# Designing a minibinder for a RiboL-PSP-HEPN domain protein

The target is a RiboL-PSP-HEPN domain-containing protein from Gammaproteobacteria.

Target sequence: MIEEPDWKKGSIHSAVPVEVRALIGSIVIFQGSIEFELRGCISDLLKIDKDTVLILTSEQSYKQLMSLLSSLMIKELGTQNQLYKEFAFAAGKLDEFEAFRNKVAHSHWSHSLEDMSLQERAARHKSTSKRKQGLKVSVEEIGADQLTLEWRKAFFYLGELFSRVRKVAAGHSS

Starting binder: MLTDEEQKEIFQAAFKKANRLLKKRGYSAEDRAEILEEAFGPLFNSKNKPLRDAAKELKEELKEEVKS

All structures and binding effects here are computed rather than measured, and may be mistaken.

## Arginine 25 to tyrosine

How would you characterise binding after mutating the binder's arginine 25 to tyrosine? It is predicted to be impaired. Arg25, in the first helix, rests against target Lys47 and His172 and hydrogen-bonds to the histidine. The candidate has no reliable bound structure; perhaps a rigid ring cannot follow arginine's flexible path.

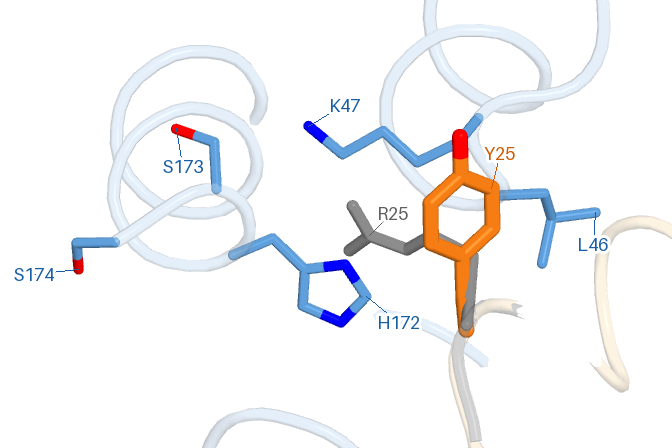
Binder arginine 25 (gray) to tyrosine (orange), with target Leu46, Lys47 and His172 (blue). These views use one predicted model apiece and draw its polar contacts as dashes; the text goes by what most predictions agree on, which may be fewer bonds.

## Tyrosine 27 to lysine

How does tyrosine 27 to lysine alter recognition of the target? Predicted recognition worsens. This binder loop residue only grazes target Leu45, Leu46 and Glu76, and the candidate's placement is uncertain, so contacts do not explain the loss.

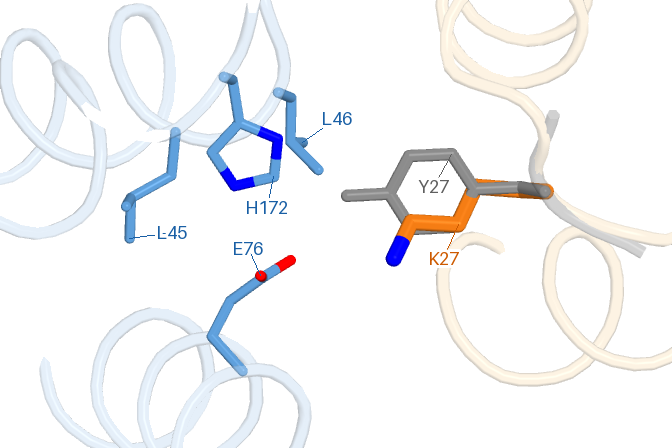
Tyrosine 27 to lysine, with target Leu45, Leu46 and Glu76.

## Arginine 25 to glutamine

Does arginine 25 to glutamine strengthen, weaken or preserve binding? It strengthens it, by this prediction. Binder Gln25 gives up target His172, stays against Lys47 and gains a hydrogen bond to the Leu46 backbone. The shorter, neutral amide may suit that backbone while avoiding repulsion from the lysine. This candidate becomes the running best.

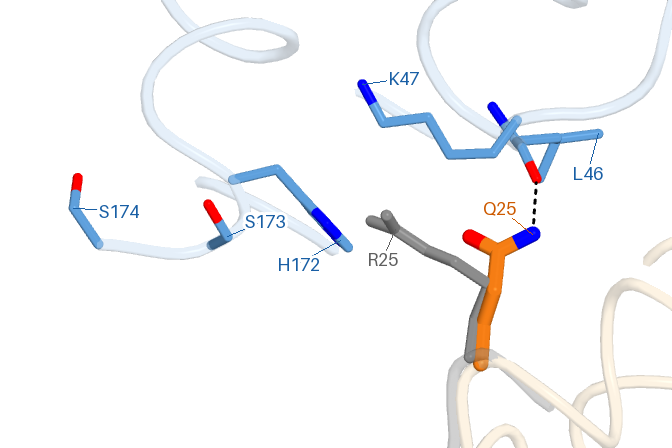
Arginine 25 to glutamine, with target Leu46, Lys47 and His172.

## Alanine 39 to tyrosine

What is the net effect of alanine 39 to tyrosine on the running best? A large predicted loss in binding. Ala39, in the binder's second helix, hydrogen-bonds through its backbone to target Gln60. No dependable complex emerges with tyrosine, possibly because such a close approach leaves little room.

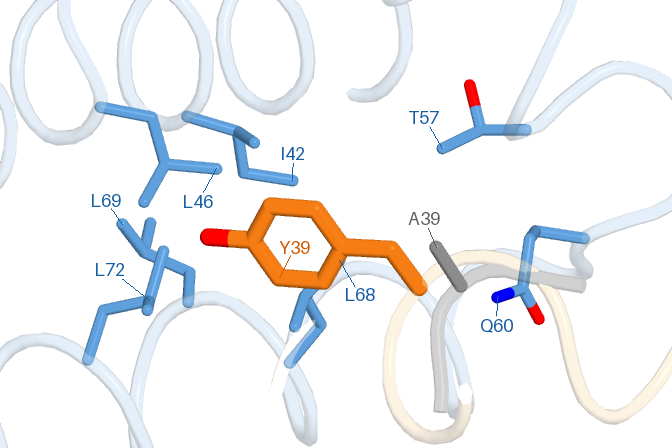
Alanine 39 to tyrosine, with target Thr57, Gln60 and Leu68.

## Proline 42 to glutamate, leucine 43 to isoleucine

Verdict on proline 42 to glutamate with leucine 43 to isoleucine? Highly detrimental, as modelled. Binder Pro42 lies against target Gln60 and Gln64, and binder Leu43 against target Glu59. The new contacts are unresolved. Charge repulsion near Glu59 or isoleucine's different branching could be responsible.

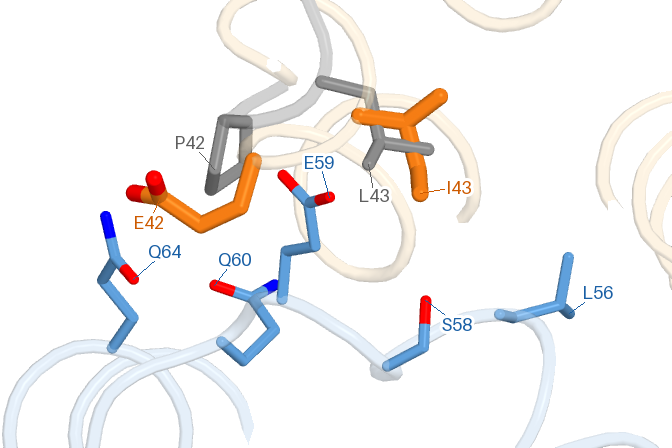
Proline 42 to glutamate and leucine 43 to isoleucine, with target Glu59, Gln60 and Gln64.

## Alanine 39 to valine, serine 46 to tyrosine

How does binding fare with alanine 39 to valine and serine 46 to tyrosine? It is predicted to be severely impaired. Binder Ala39 and the loop residue Ser46 hydrogen-bond to target Gln60 and Glu59, respectively. The candidate cannot be placed reliably, and added bulk at either site might disrupt those bonds.

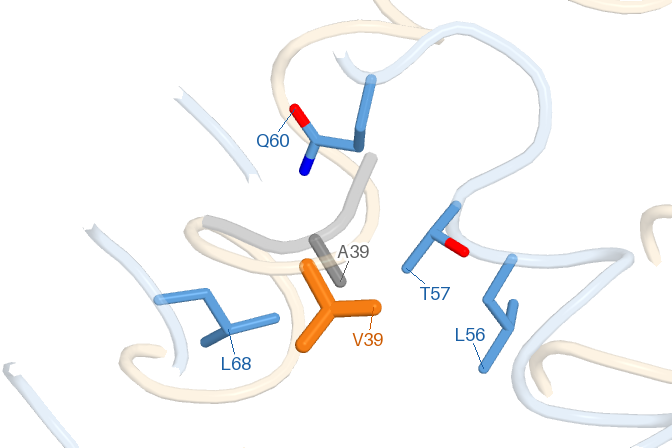
Alanine 39 to valine, with target Thr57, Gln60 and Leu68.

## Isoleucine 35 to serine, alanine 39 to glutamate

What do isoleucine 35 to serine and alanine 39 to glutamate do to recognition? It worsens sharply in the prediction. Binder Ile35 nestles against target Leu46 and Leu72. The new arrangement is uncertain, but serine would offer less hydrophobic surface, and glutamate may crowd the approach to target Gln60.

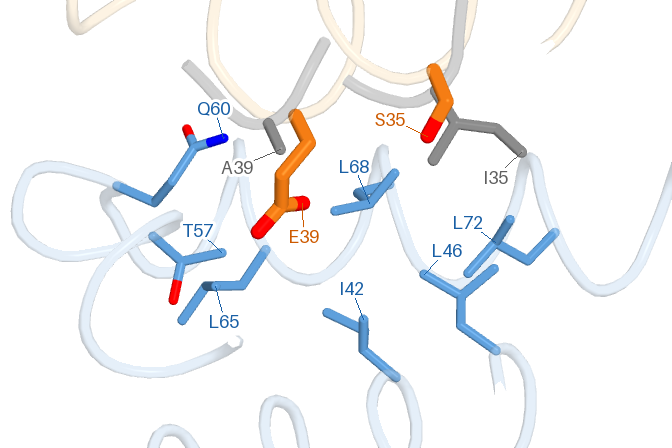
Isoleucine 35 to serine and alanine 39 to glutamate, with target Leu46, Gln60 and Leu72.

## Leucine 22 to valine, glutamine 25 to tyrosine

Would leucine 22 to valine with glutamine 25 to tyrosine strengthen, weaken or preserve binding? It is expected to weaken it greatly. Binder Leu22 meets target Leu46 and Ile48. No trustworthy complex results; valine may fall short of that patch, and tyrosine may forfeit glutamine's bond to the target backbone.

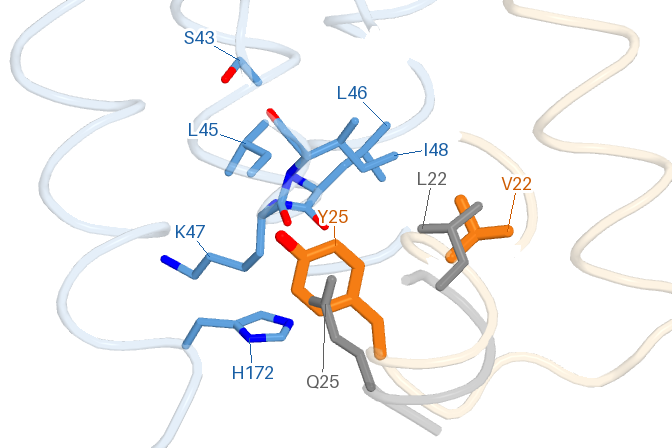
Leucine 22 to valine and glutamine 25 to tyrosine, with target Leu46, Lys47 and Ile48.

## Isoleucine 35 to phenylalanine, leucine 36 to tyrosine

What is the net effect of isoleucine 35 to phenylalanine with leucine 36 to tyrosine? A large loss in computed binding. Binder Ile35 sits against two target leucines, while Leu36 just brushes target Leu56. Two aromatic rings may overfill this space, though their positions remain uncertain.

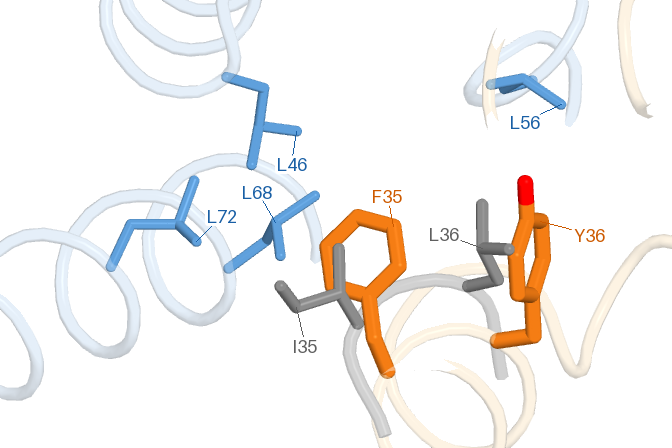
Isoleucine 35 to phenylalanine and leucine 36 to tyrosine, with target Leu46, Leu56 and Leu72.

## Phenylalanine 11 to tyrosine

Verdict on phenylalanine 11 to tyrosine? Detrimental, by prediction. Phe11, in the binder's first helix, leans on target Ile55 and Leu56. Tyrosine's contacts cannot be assigned, but its hydroxyl may be costly to bury against these nonpolar side chains.

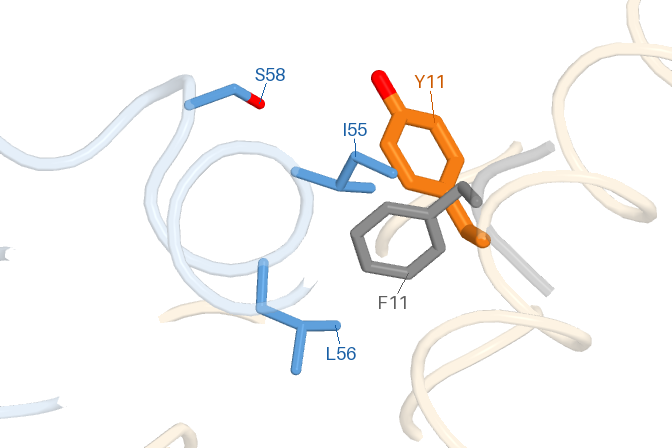
Phenylalanine 11 to tyrosine, with target Ile55, Leu56 and Ser58.

## Leucine 36 to methionine

How would you describe binding after leucine 36 to methionine? Greatly impaired, as modelled. Binder Leu36 hardly reaches target Leu56, yet this conservative mutation leaves no convincing bound arrangement. The contacts do not account for so large an effect.

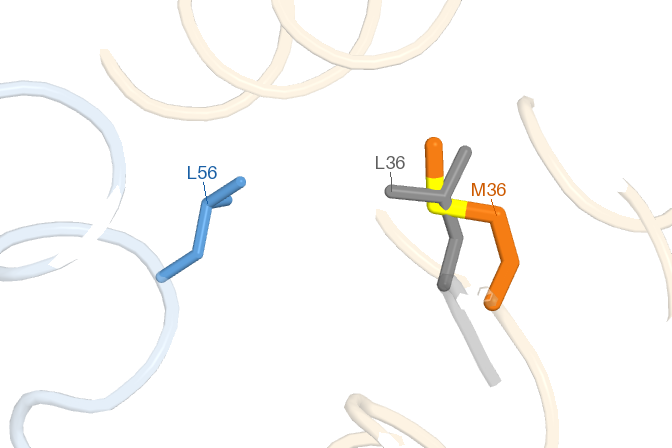
Leucine 36 to methionine, with target Leu56.

## Phenylalanine 15 to asparagine, leucine 51 to glutamine

How do phenylalanine 15 to asparagine and leucine 51 to glutamine alter recognition? Predicted recognition becomes far worse. In the running best, Phe15 skims target Leu56, and Leu51, in the binder's third helix, skims target Glu59. The candidate's interface is unresolved; polar replacements might unsettle the binder's own core.

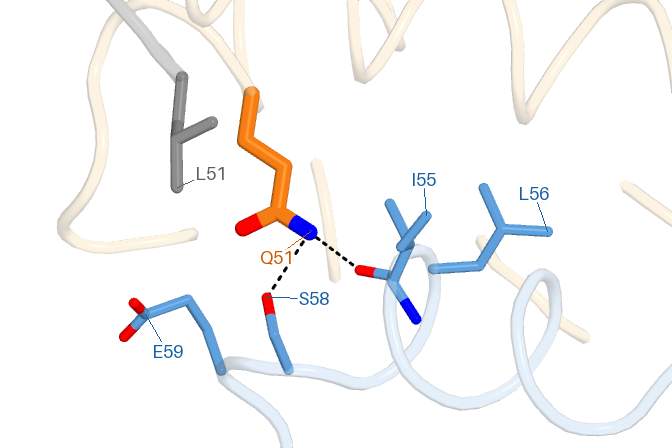
Leucine 51 to glutamine, with target Leu56 and Glu59.

## Leucine 22 to tryptophan, alanine 39 to tyrosine

Do leucine 22 to tryptophan and alanine 39 to tyrosine strengthen, weaken or preserve binding? They weaken it greatly, by this prediction. Binder Leu22 contacts target Leu46 and Ile48, and Ala39 bonds to target Gln60; neither replacement can be located reliably. Tyr39 already fares badly alone, so tryptophan's share is unknown.

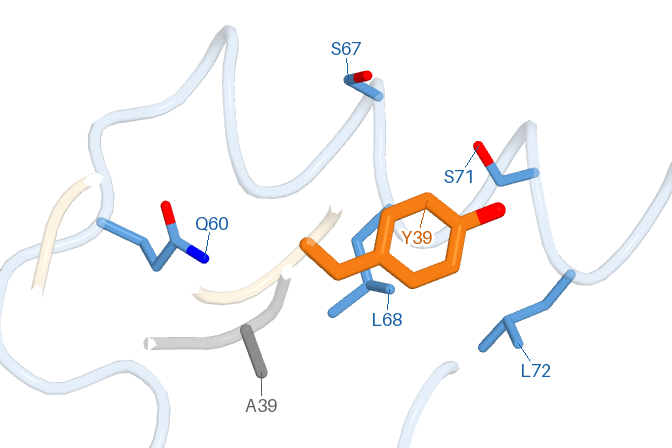
Alanine 39 to tyrosine, with target Gln60, Leu68 and Leu72.

## Alanine 14 to valine, leucine 22 to valine

What is the net effect of alanine 14 to valine with leucine 22 to valine? A heavy predicted loss in binding. Binder Ala14 touches target Ile55, and Leu22 covers target Leu46 and Ile48. The new contacts are unclear, but valine favors helices less than either original residue and may destabilise the first helix.

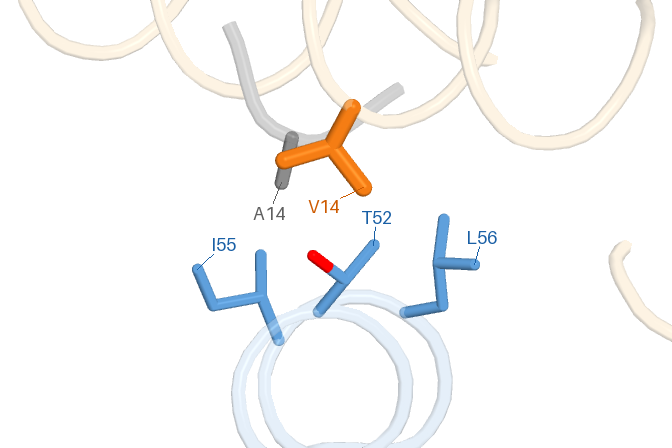
Alanine 14 to valine, with target Thr52, Ile55 and Leu56.

## Isoleucine 10 to leucine, glycine 41 to serine

Verdict on isoleucine 10 to leucine with glycine 41 to serine? Beneficial, as modelled. Binder Leu10 settles against target Ile55, which isoleucine only grazes. Neither residue at binder position 41 contacts the target steadily, though serine might stabilise the second helix. Either mutation could explain the gain, and both enter the running best.

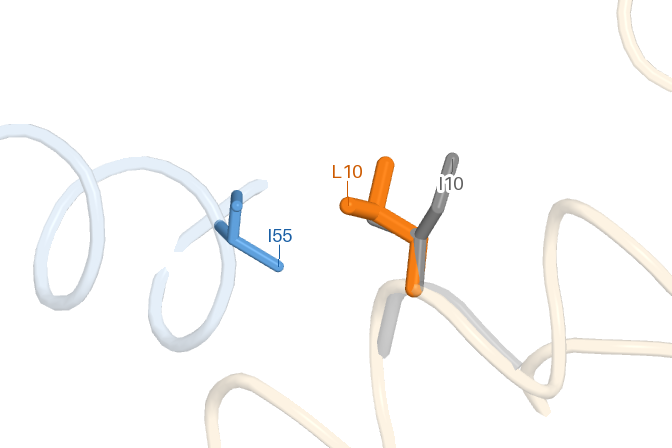
Isoleucine 10 to leucine, with target Ile55.

## Glutamate 38 to valine

How does binding fare with glutamate 38 to valine? It is predicted to be impaired. Glu38, in the binder's second helix, hydrogen-bonds to target Ser67 and Ser71, bonds through its backbone to Gln60, and rests on Leu68. Valine keeps only the Leu68 contact, suggesting that hydrophobic packing cannot replace this polar network.

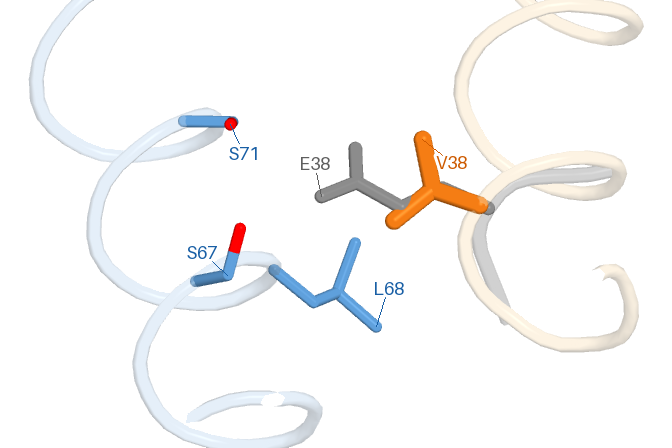
Glutamate 38 to valine, with target Ser67, Leu68 and Ser71.

## Proline 42 to glycine

How does proline 42 to glycine alter recognition? Predicted recognition improves greatly. Binder Pro42 presses against target Glu59, Gln60 and Gln64. Glycine instead makes a backbone hydrogen bond to Gln60, and binder Ser41 now bonds to Gln60 too. Removing proline's ring frees a backbone amide and plausibly lets the helix approach more closely. Although binder Leu10 and Phe11 lose their packing against target Ile55, this candidate becomes the running best.

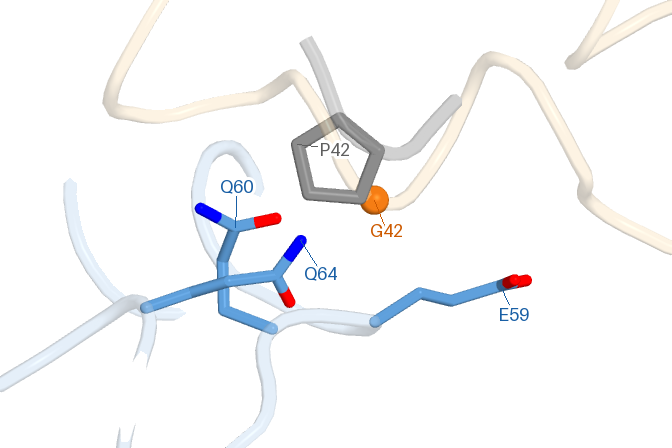
Proline 42 to glycine, with target Glu59, Gln60 and Gln64.

## Alanine 14 to serine, tyrosine 27 to phenylalanine

Do alanine 14 to serine and tyrosine 27 to phenylalanine strengthen, weaken or preserve binding? They weaken it, by this prediction. Binder Ser14 keeps alanine's contacts with target Ile55 and Leu56 but loses Thr52. Binder Phe27 drops tyrosine's faint contacts with target Leu45, Leu46 and His172. Either loss might outweigh binder Leu10 regaining target Ile55.

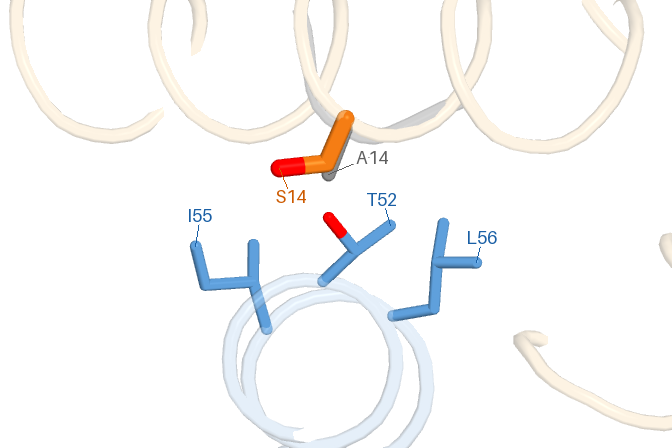
Alanine 14 to serine, with target Thr52, Ile55 and Leu56.

## What this target wants from a binder

The best design carries isoleucine 10 to leucine, arginine 25 to glutamine, glycine 41 to serine and proline 42 to glycine. It is predicted to bind far better than the start.

Final binder: MLTDEEQKELFQAAFKKANRLLKKQGYSAEDRAEILEEAFSGLFNSKNKPLRDAAKELKEELKEEVKS

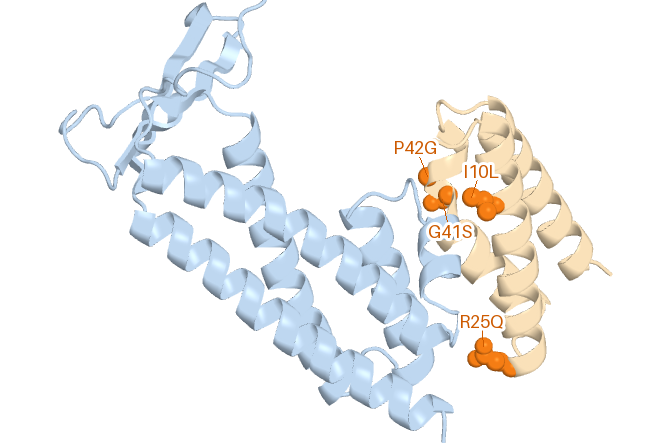
The final complex, with the target pale blue, the binder pale orange and mutated side chains as orange spheres.

The predictions favor nonpolar binder residues along the target's hydrophobic surface: Phe11 and Ala14 on Leu56, Ala18, Leu21 and Leu22 on Ile48, and Ile35 on Leu46 and Leu72.

They also favor hydrogen bonds converging on target Gln60, from binder Ser41 and the backbones of Glu38, Ala39 and Gly42, with small residues at 39 and 42. Polar binder side chains add further bonds: Gln25 to the target's Leu46 backbone, Glu38 to Ser67, and Ser46 to Glu59, which binder Leu43 also touches. Salt bridges from binder Lys17 to target Asp49, and binder Asp31 and Glu34 to target Lys75, persist but are untested.

In the binder, the predictions disfavor tyrosine at 11, 25 or 39, lysine at 27, methionine at 36 and valine at 38. Every candidate that enlarges Ala39 fares far worse, although only tyrosine is tested alone.